# Mutating a minibinder against a Bordetella RND transporter

The target is an RND transporter from Bordetella, or possibly one domain of it. The binding site spans strands and neighbouring loops, where charged side chains surround a largely uncharged stretch. The binder is a helical protein of 93 residues. All structures and binding outcomes here are computed, not measured.

Target sequence: MGFSRKLGSTFAMTTAMAVVSLATPMAFAQQASASGEVRRIDPAAGTVTIKHDAIAALDLPAMTLVYQAEPKLLADIKAGDKVSFTATRKDGRYIVTAISK

Starting binder sequence: ESTLAEAQKEFLKFMEKLIEEEKKNKKEDTDDELAEFQHKLMQRASGNEKLSRLITRLIAALQKNQKNGGSFAETYEEFREEFERFMKKVQSQ

Predicted starting complex, target first:
């Protein structure tokens, strides 16, 4: 476990990814939590575009990617927000299952 | 089959657009446009795990190109052979 005291402001993103991997239960294969910045939201389409660091549990490098999300999860989210989110991969699609500021 | 052929055509057209914009020395961040295009291609790659991962890796590499001093054309060339081999396997099924 990365200690919170050893988490400087810049290392918080890296430790958050490590904590996400540890906190991901076996309930969802390829599920992980991560942090990122919201680039775009389309509530009508149920998508959110997030720029994030690498997410090893999902086999994702650092990138900007469109995620699917139920519109109600996006109600209080807007472009520019820094978020913590949980995502999974299903049928080649990336789905946000939880997201918060 | 025909949807995969259309996806390949759309991808090549999109790559031509990106390369042309780069030649015009545009400084706009293309990460959002690349993410949107990746999303559209995934609708056509649904159910094909290897294609989905290949598309995602290519889009991530294209997003990194400006930070690494590379060009879209050079990045695409690195993926071209793998993409063509994959499309040949899919068509032969």
């Amino acid at each position: 476990m990365g200690f919170s005291r050893k988490l400087g402001s810049t290392f918080a993103m890296t430790t958050a990814m490590a904590v996400v991997s540890l906190a991901t239960p076996m309930a969802f294969a390829q599920q992980a939590s991560a942090s990122g910045e919201v680039r775009r939201i389309d509530p009508a389409a149920g998508t959110v575009t997030i720029k994030h660091d690498a997410i090893a549990a999902l086999d994702l490098p650092a990138m900007t990617l469109v995620y699917q999300a139920e519109p109600k999860l996006l109600a209080d989210i807007k472009a520019g927000d820094k978020v913590s989110f949980t995502a999974t991969r299903k049928d080649g699609r990336y789905i946000v299952t939880a997201i918060s500021k | 089959e025909s949807t995969l052929a259309e996806a390949q055509k759309e991808f090549l057209k999109f790559m031509e657009k990106l390369i042309e914009e780069e030649k015009k020395n545009k400084k706009e961040d293309t990460d959002d446009e690349l993410a949107e295009f990746q999303h559209k291609l995934m609708q056509r790659a649904s159910g094909n795990e290897k294609l989905s991962r290949l598309i995602t890796r290519l889009i991530a590499a294209l997003q990194k190109n400006q930070k690494n001093g590379g060009s879209f054309a050079e990045t695409y060339e690195e993926f071209r052979e793998e993409f063509e081999r994959f499309m040949k396997k899919v068509q032969s099924q």

Initially, the binder's helices 2 and 3 cover the target's uncharged stretch, Met63 to Val66. Around it, binder Asp29 and Asp32 form salt bridges with target Arg39, binder Glu36 with target Arg40, binder Glu49 with target Arg89, and binder Arg53 with target Asp59. Each mutant is made from the running best, which begins as this design, and is compared with it.

## 1. Histidine in place of Gln63

Histidine in place of the binder's Gln63 moves predicted binding downward. The glutamine, in helix 3, hydrogen-bonds to the backbone of target Thr64. Histidine touches target Met63 and Thr64 but loses that bond, perhaps because its rigid ring cannot reach the same position.

Binder Asp31 gains a salt bridge with target Lys51, but binder Thr56 and Ala60 leave target Met63, and binder Arg53 loses its bridge to target Asp59. The mutation is dropped.

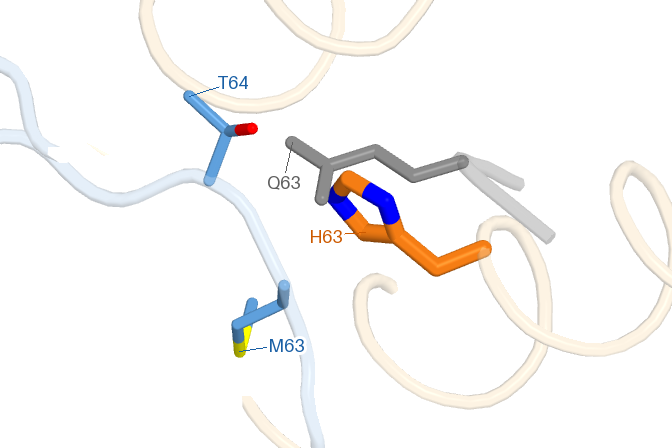
Histidine (orange) in place of Gln63 (gray), with target Met63 and Thr64 (blue). These views use one predicted model apiece and draw its polar contacts as dashes; a bond that most other predictions lack is treated as absent in the text.

## 2. Phenylalanine in place of Ala35

The mutant with phenylalanine in place of Ala35 shows reduced predicted binding. This helix 2 alanine rests against target Thr64 and Leu65. The ring gives up Leu65 and spreads across target Arg40, Thr49, Thr64 and Val66.

Despite new contacts elsewhere, including a backbone hydrogen bond from binder Gly47 to target Asp91, binder Asp32 loses target Arg39 and binder His39 loses target Val66. The ring may be too bulky for the helix to sit as before. Alanine stays.

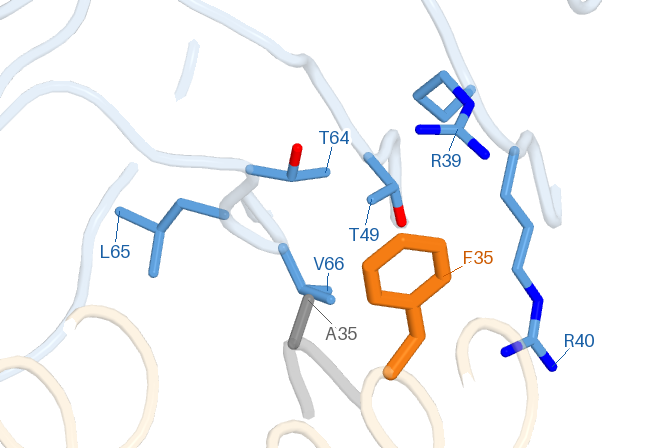
Phenylalanine in place of Ala35, with target Arg39, Arg40, Thr49 and Thr64 to Val66.

## 3. Arginine in place of Ser46

With arginine in place of Ser46, predicted recognition of the target is about equal to that of the running best. This loop serine only grazes target Asp91 and Arg93. Arginine could in principle pair with the aspartate, but it makes no lasting contact and is not kept.

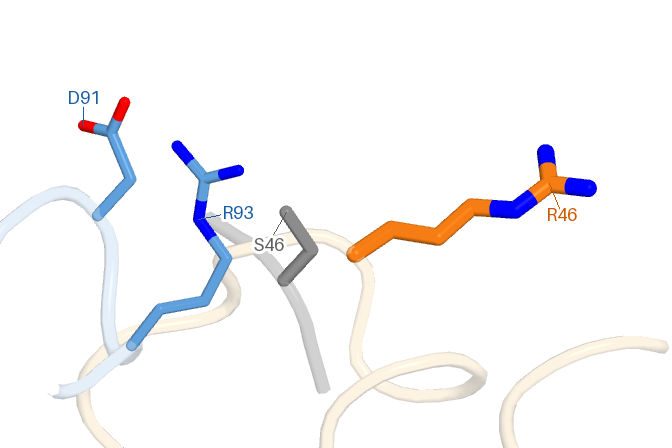
Arginine in place of Ser46, with target Asp91 and Arg93.

## 4. Threonine in place of Ser52

Threonine in place of Ser52 leaves predicted binding essentially level. The serine, in helix 3, brushes target Arg89 and Gly92, whereas threonine hydrogen-bonds to Arg89 and leans against Gly92. An exposed hydrogen bond often just replaces one with water, which may explain the lack of gain. Serine is retained.

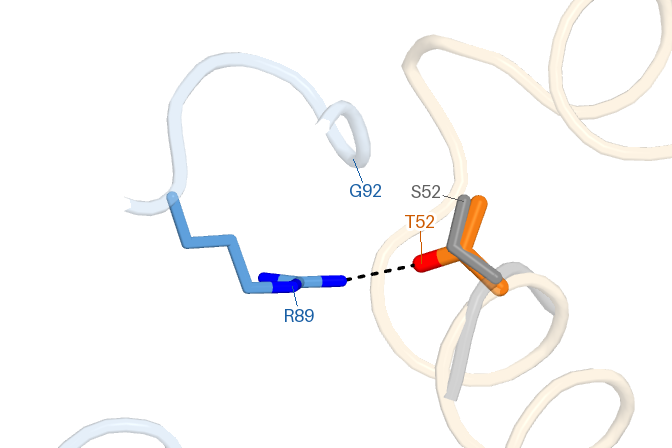
Threonine in place of Ser52, with target Arg89 and Gly92.

## 5. Histidine in place of Gly47

The mutant with histidine in place of Gly47 shows roughly unchanged predicted binding. The loop glycine has only glancing contact with target Asp91, and histidine finds no steady partner. Binder Ser52 gains a hydrogen bond to target Arg89, again without evident benefit. The mutation is set aside.

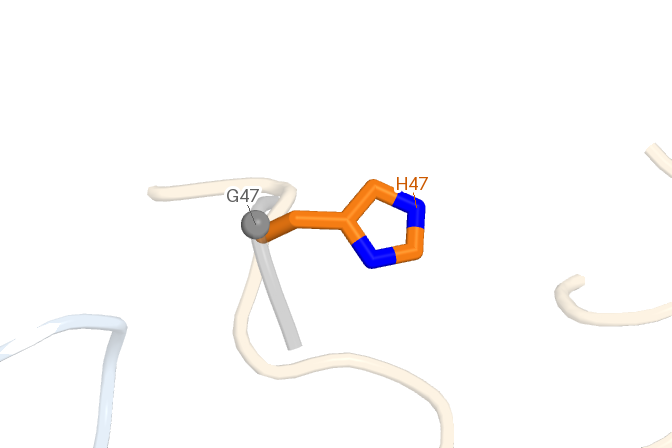
Histidine in place of Gly47, with no target residue near enough to be drawn.

## 6. Glutamine in place of Glu36

With glutamine in place of Glu36, modelled recognition about matches that of the running best. Removing this helix 2 charge ends the salt bridge with target Arg40, and glutamine merely skims target Arg40 and Val66. The bridge therefore seems to contribute little. The running best keeps its glutamate.

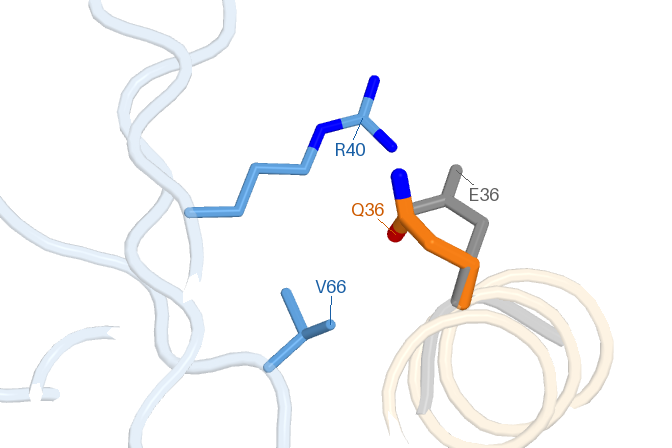
Glutamine in place of Glu36, with target Arg40 and Val66.

## 7. Asparagine in place of Asp32

Asparagine in place of Asp32 has no clear effect on predicted binding. The aspartate, in helix 2, lies against target Arg39 and forms a salt bridge with it, while the neutral amide lies against target Arg40 instead. Binder Asp29 also pairs with Arg39, which may make this charge dispensable. The mutation is not carried forward.

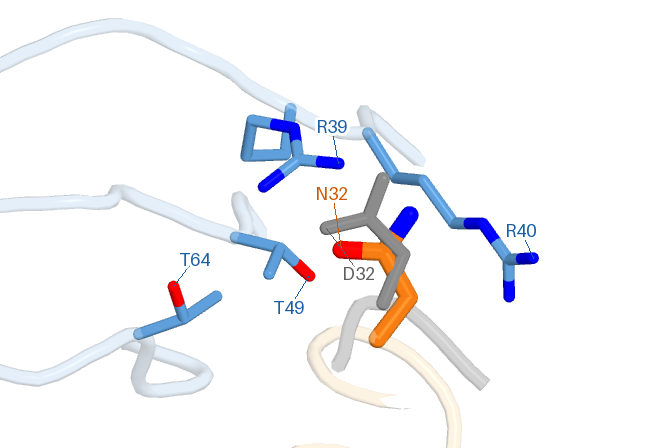
Asparagine in place of Asp32, with target Arg39, Arg40, Thr49 and Thr64.

## 8. Leucine in place of Ala35

The mutant with leucine in place of Ala35 shows weaker predicted binding. Leucine keeps alanine's contact with target Thr64, but trades Leu65 for Thr49 and Val66, and the binder shifts. Binder Asp32 switches from target Arg39 to Arg40, and binder His39 leaves target Val66. A new hydrogen bond from binder Gln38 to the Val66 backbone does not compensate. Crowding is again plausible, and alanine remains.

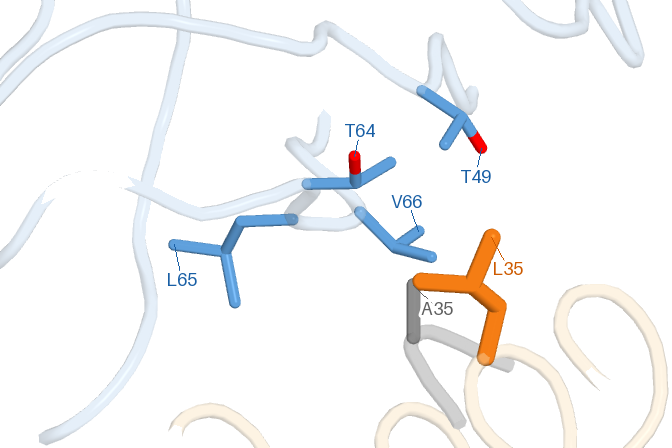
Leucine in place of Ala35, with target Thr49, Thr64, Leu65 and Val66.

## 9. Methionine in place of Ala35

With methionine in place of Ala35, predicted recognition is poorer than in the running best. This flexible chain preserves the contacts with target Thr64 and Leu65 and adds Thr49 and Val66, so touching more residues is evidently not enough. Binder Asp32 again parts from target Arg39. Since asparagine at position 32 tolerates that loss, it is probably a symptom of crowding more than the cause of the decline. Methionine is discarded.

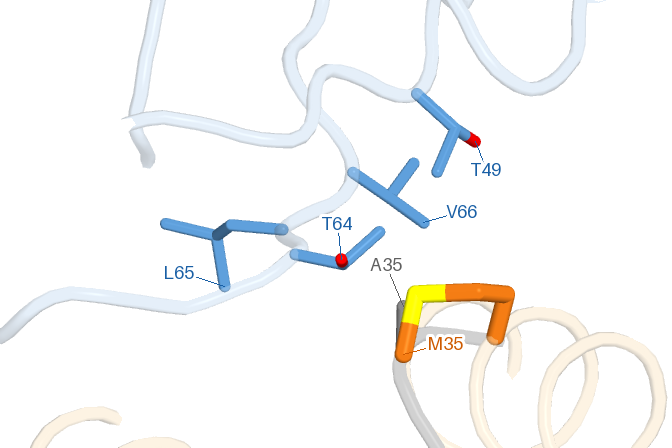
Methionine in place of Ala35, with target Thr49, Thr64, Leu65 and Val66.

## 10. Isoleucine in place of Ala35

Isoleucine in place of Ala35 lowers predicted binding. It touches only target Thr49, abandoning Thr64 and Leu65. The binder moves, its Asp32 releases target Arg39, and its Met42 meets target Tyr94. A side chain that branches beside the backbone probably has little freedom to adapt to a tight space. The mutation is not kept.

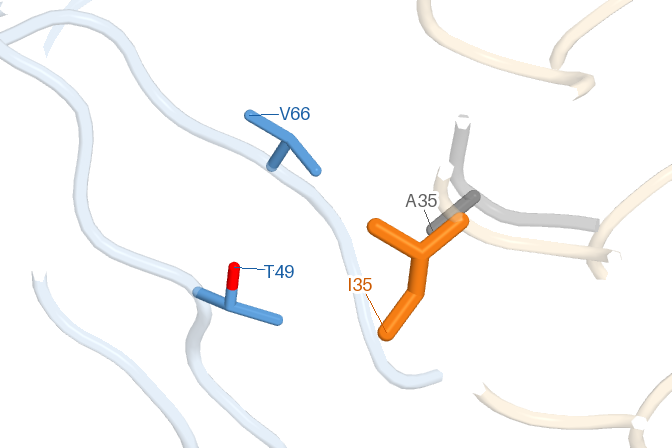
Isoleucine in place of Ala35, with target Thr49 and Val66 and the old binder laid onto the new pose.

## 11. Tryptophan in place of Ala35

The mutant with tryptophan in place of Ala35 shows reduced binding in the prediction. Its rings cover target Arg39, Arg40, Thr49 and Thr64 but miss Leu65. The binder shifts, and its Asp32 once more loses target Arg39.

Aromatic, branched and flexible replacements all fare worse here. The simplest inference is that alanine's smallness lets helix 2 lie close to the target, and it stays.

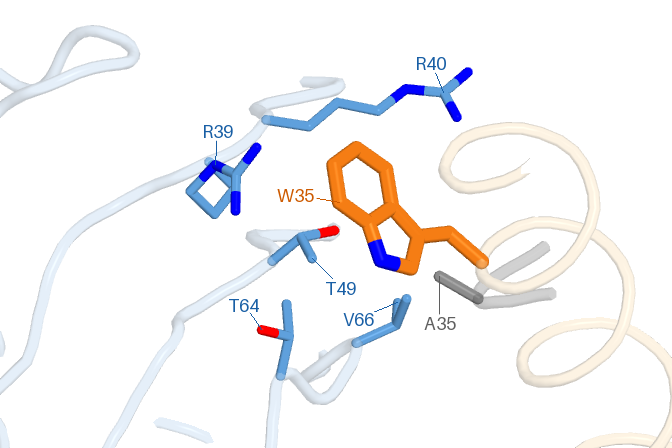
Tryptophan in place of Ala35, with target Arg39, Arg40, Thr49, Thr64 and Val66 and the old binder laid onto the new pose.

## 12. Leucine in place of Phe79

With leucine in place of Phe79, predicted recognition improves over the running best. Neither side chain at this helix 4 position touches the target consistently, so contacts do not explain the gain. A smaller residue may alter how the binder's own helices fit together. This mutant becomes the running best.

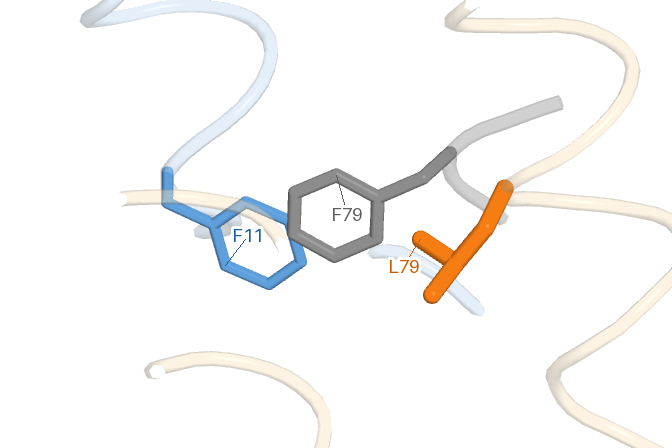
Leucine in place of Phe79, with target Phe11 and the old binder laid onto the new pose.

## 13. Isoleucine in place of Leu79

Isoleucine in place of Leu79 moves predicted binding upward. Position 79 still has no steady target contact, but the binder settles into a different pose. Because the two side chains are isomers, any explanation probably lies in their shape and its indirect effects. Isoleucine is carried forward in the new running best.

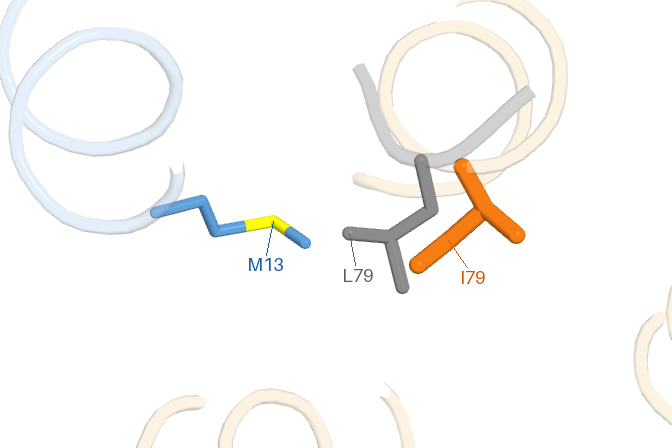
Isoleucine in place of Leu79, with target Met13 and the old binder laid onto the new pose.

## 14. Histidine in place of Arg53

The mutant with histidine in place of Arg53 shows greatly reduced predicted binding. The arginine, in helix 3, forms a salt bridge with target Asp59 and lies against target Arg89 despite their like charges. Histidine hydrogen-bonds to target Asp59 and Tyr94, but the bridge and the Arg89 contact disappear and the pose changes. Shorter and mostly uncharged, histidine probably cannot supply the reach and charge this spot favors. Arginine is retained.

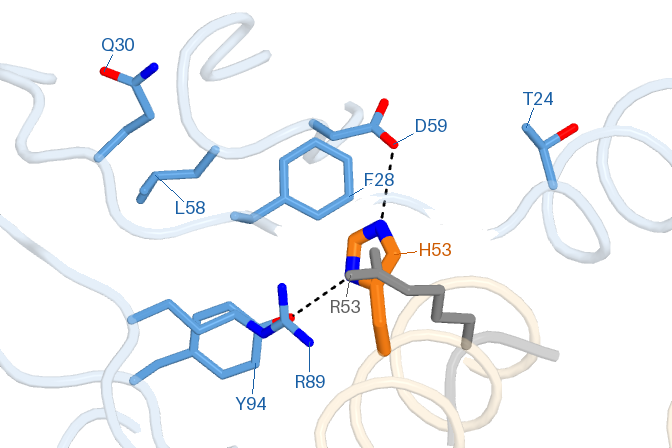
Histidine in place of Arg53, with target residues including Leu58, Asp59, Arg89 and Tyr94.

## 15. Threonine in place of Ile79

With threonine in place of Ile79, expected recognition is about equal to that of the running best. Neither residue makes sustained contact with the target. Threonine is polar but branches at the same carbon as isoleucine, so shape may matter more here than hydrophobicity. Isoleucine stays.

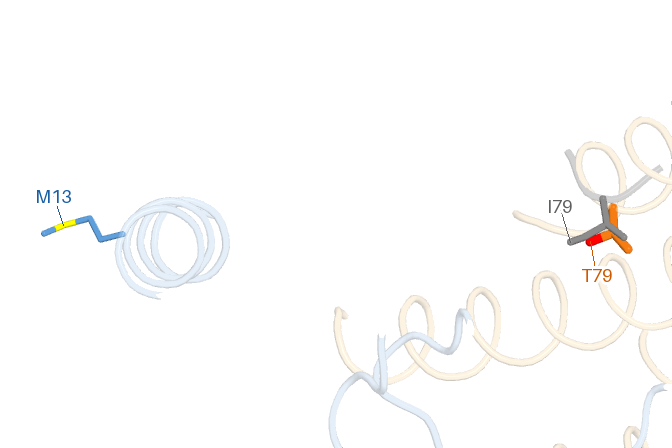
Threonine in place of Ile79, with target Met13.

## 16. Aspartate in place of Leu54

Aspartate in place of Leu54 sends predicted binding sharply downward. Neither residue at this helix 3 position holds a target contact. The binder shifts, and new contacts from binder Glu33 to target Arg40 and binder Met42 to target Gly92 do not account for the decline. Leucine may support the binder's core, where a charge would be costly, and aspartate is also a poor helix former. The mutation is dropped.

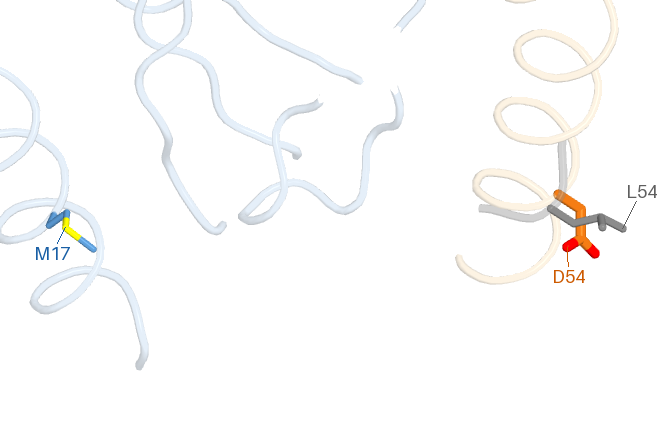
Aspartate in place of Leu54, with target Met17.

## 17. Lysine in place of Glu74

The mutant with lysine in place of Glu74 shows much weaker predicted binding. In the running best, this helix 4 glutamate rests against target Arg5, though without a salt bridge. Lysine loses that contact, and the binder moves. Repulsion between the two positive side chains is a reasonable inference. Glutamate is kept.

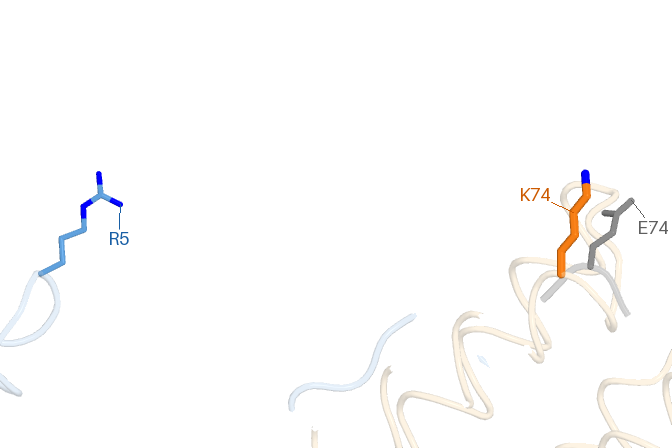
Lysine in place of Glu74, with target Arg5.

## The resulting design

The overall best is mutant 13, which differs from the start only by isoleucine in place of Phe79. It is predicted to bind far better, with a confidently modelled interface.

Final binder sequence: ESTLAEAQKEFLKFMEKLIEEEKKNKKEDTDDELAEFQHKLMQRASGNEKLSRLITRLIAALQKNQKNGGSFAETYEEIREEFERFMKKVQSQ

Most starting contacts persist, although binder Glu36 no longer pairs with target Arg40. Binder Asp31 now touches target Thr64, and binder Arg57 bridges to target Asp59. The interface also extends to helical parts of the target, with binder Arg57, Ala61 and Glu74 meeting target Ser21, Met13 and Arg5, respectively.

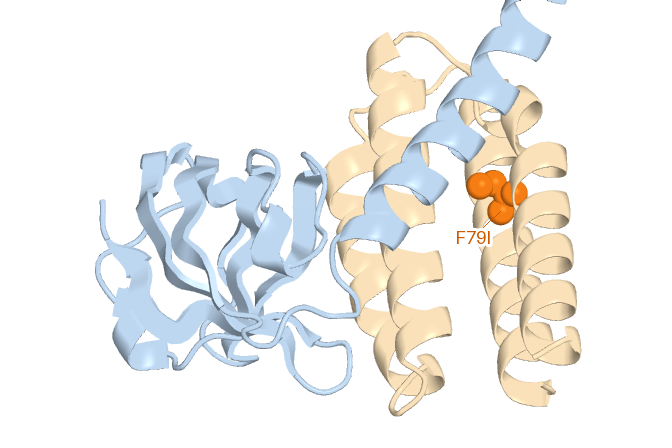
The final complex, with the target pale blue, the binder pale orange and the changed side chain, Ile79, as orange spheres.

## What this target wants from a binder

The predictions favor a close fit over target Met63 to Val66, with a small alanine at binder position 35 and a glutamine at 63 that can hydrogen-bond to the target backbone. Binder Gln38, His39, Thr56 and Ala60 complete this surface, though they are untested. A long, positive arginine is favored at 53, facing target Asp59, and glutamate is preferred to lysine at 74, beside target Arg5.

Away from direct contact, the predictions favor leucine over aspartate at binder position 54, and a compact, branched isoleucine or threonine at 79. The mutations at 32, 36, 46, 47 and 52 make little difference. The changes to avoid are bulk at 35, histidine at 53 or 63, a negative charge at 54 and a positive charge at 74.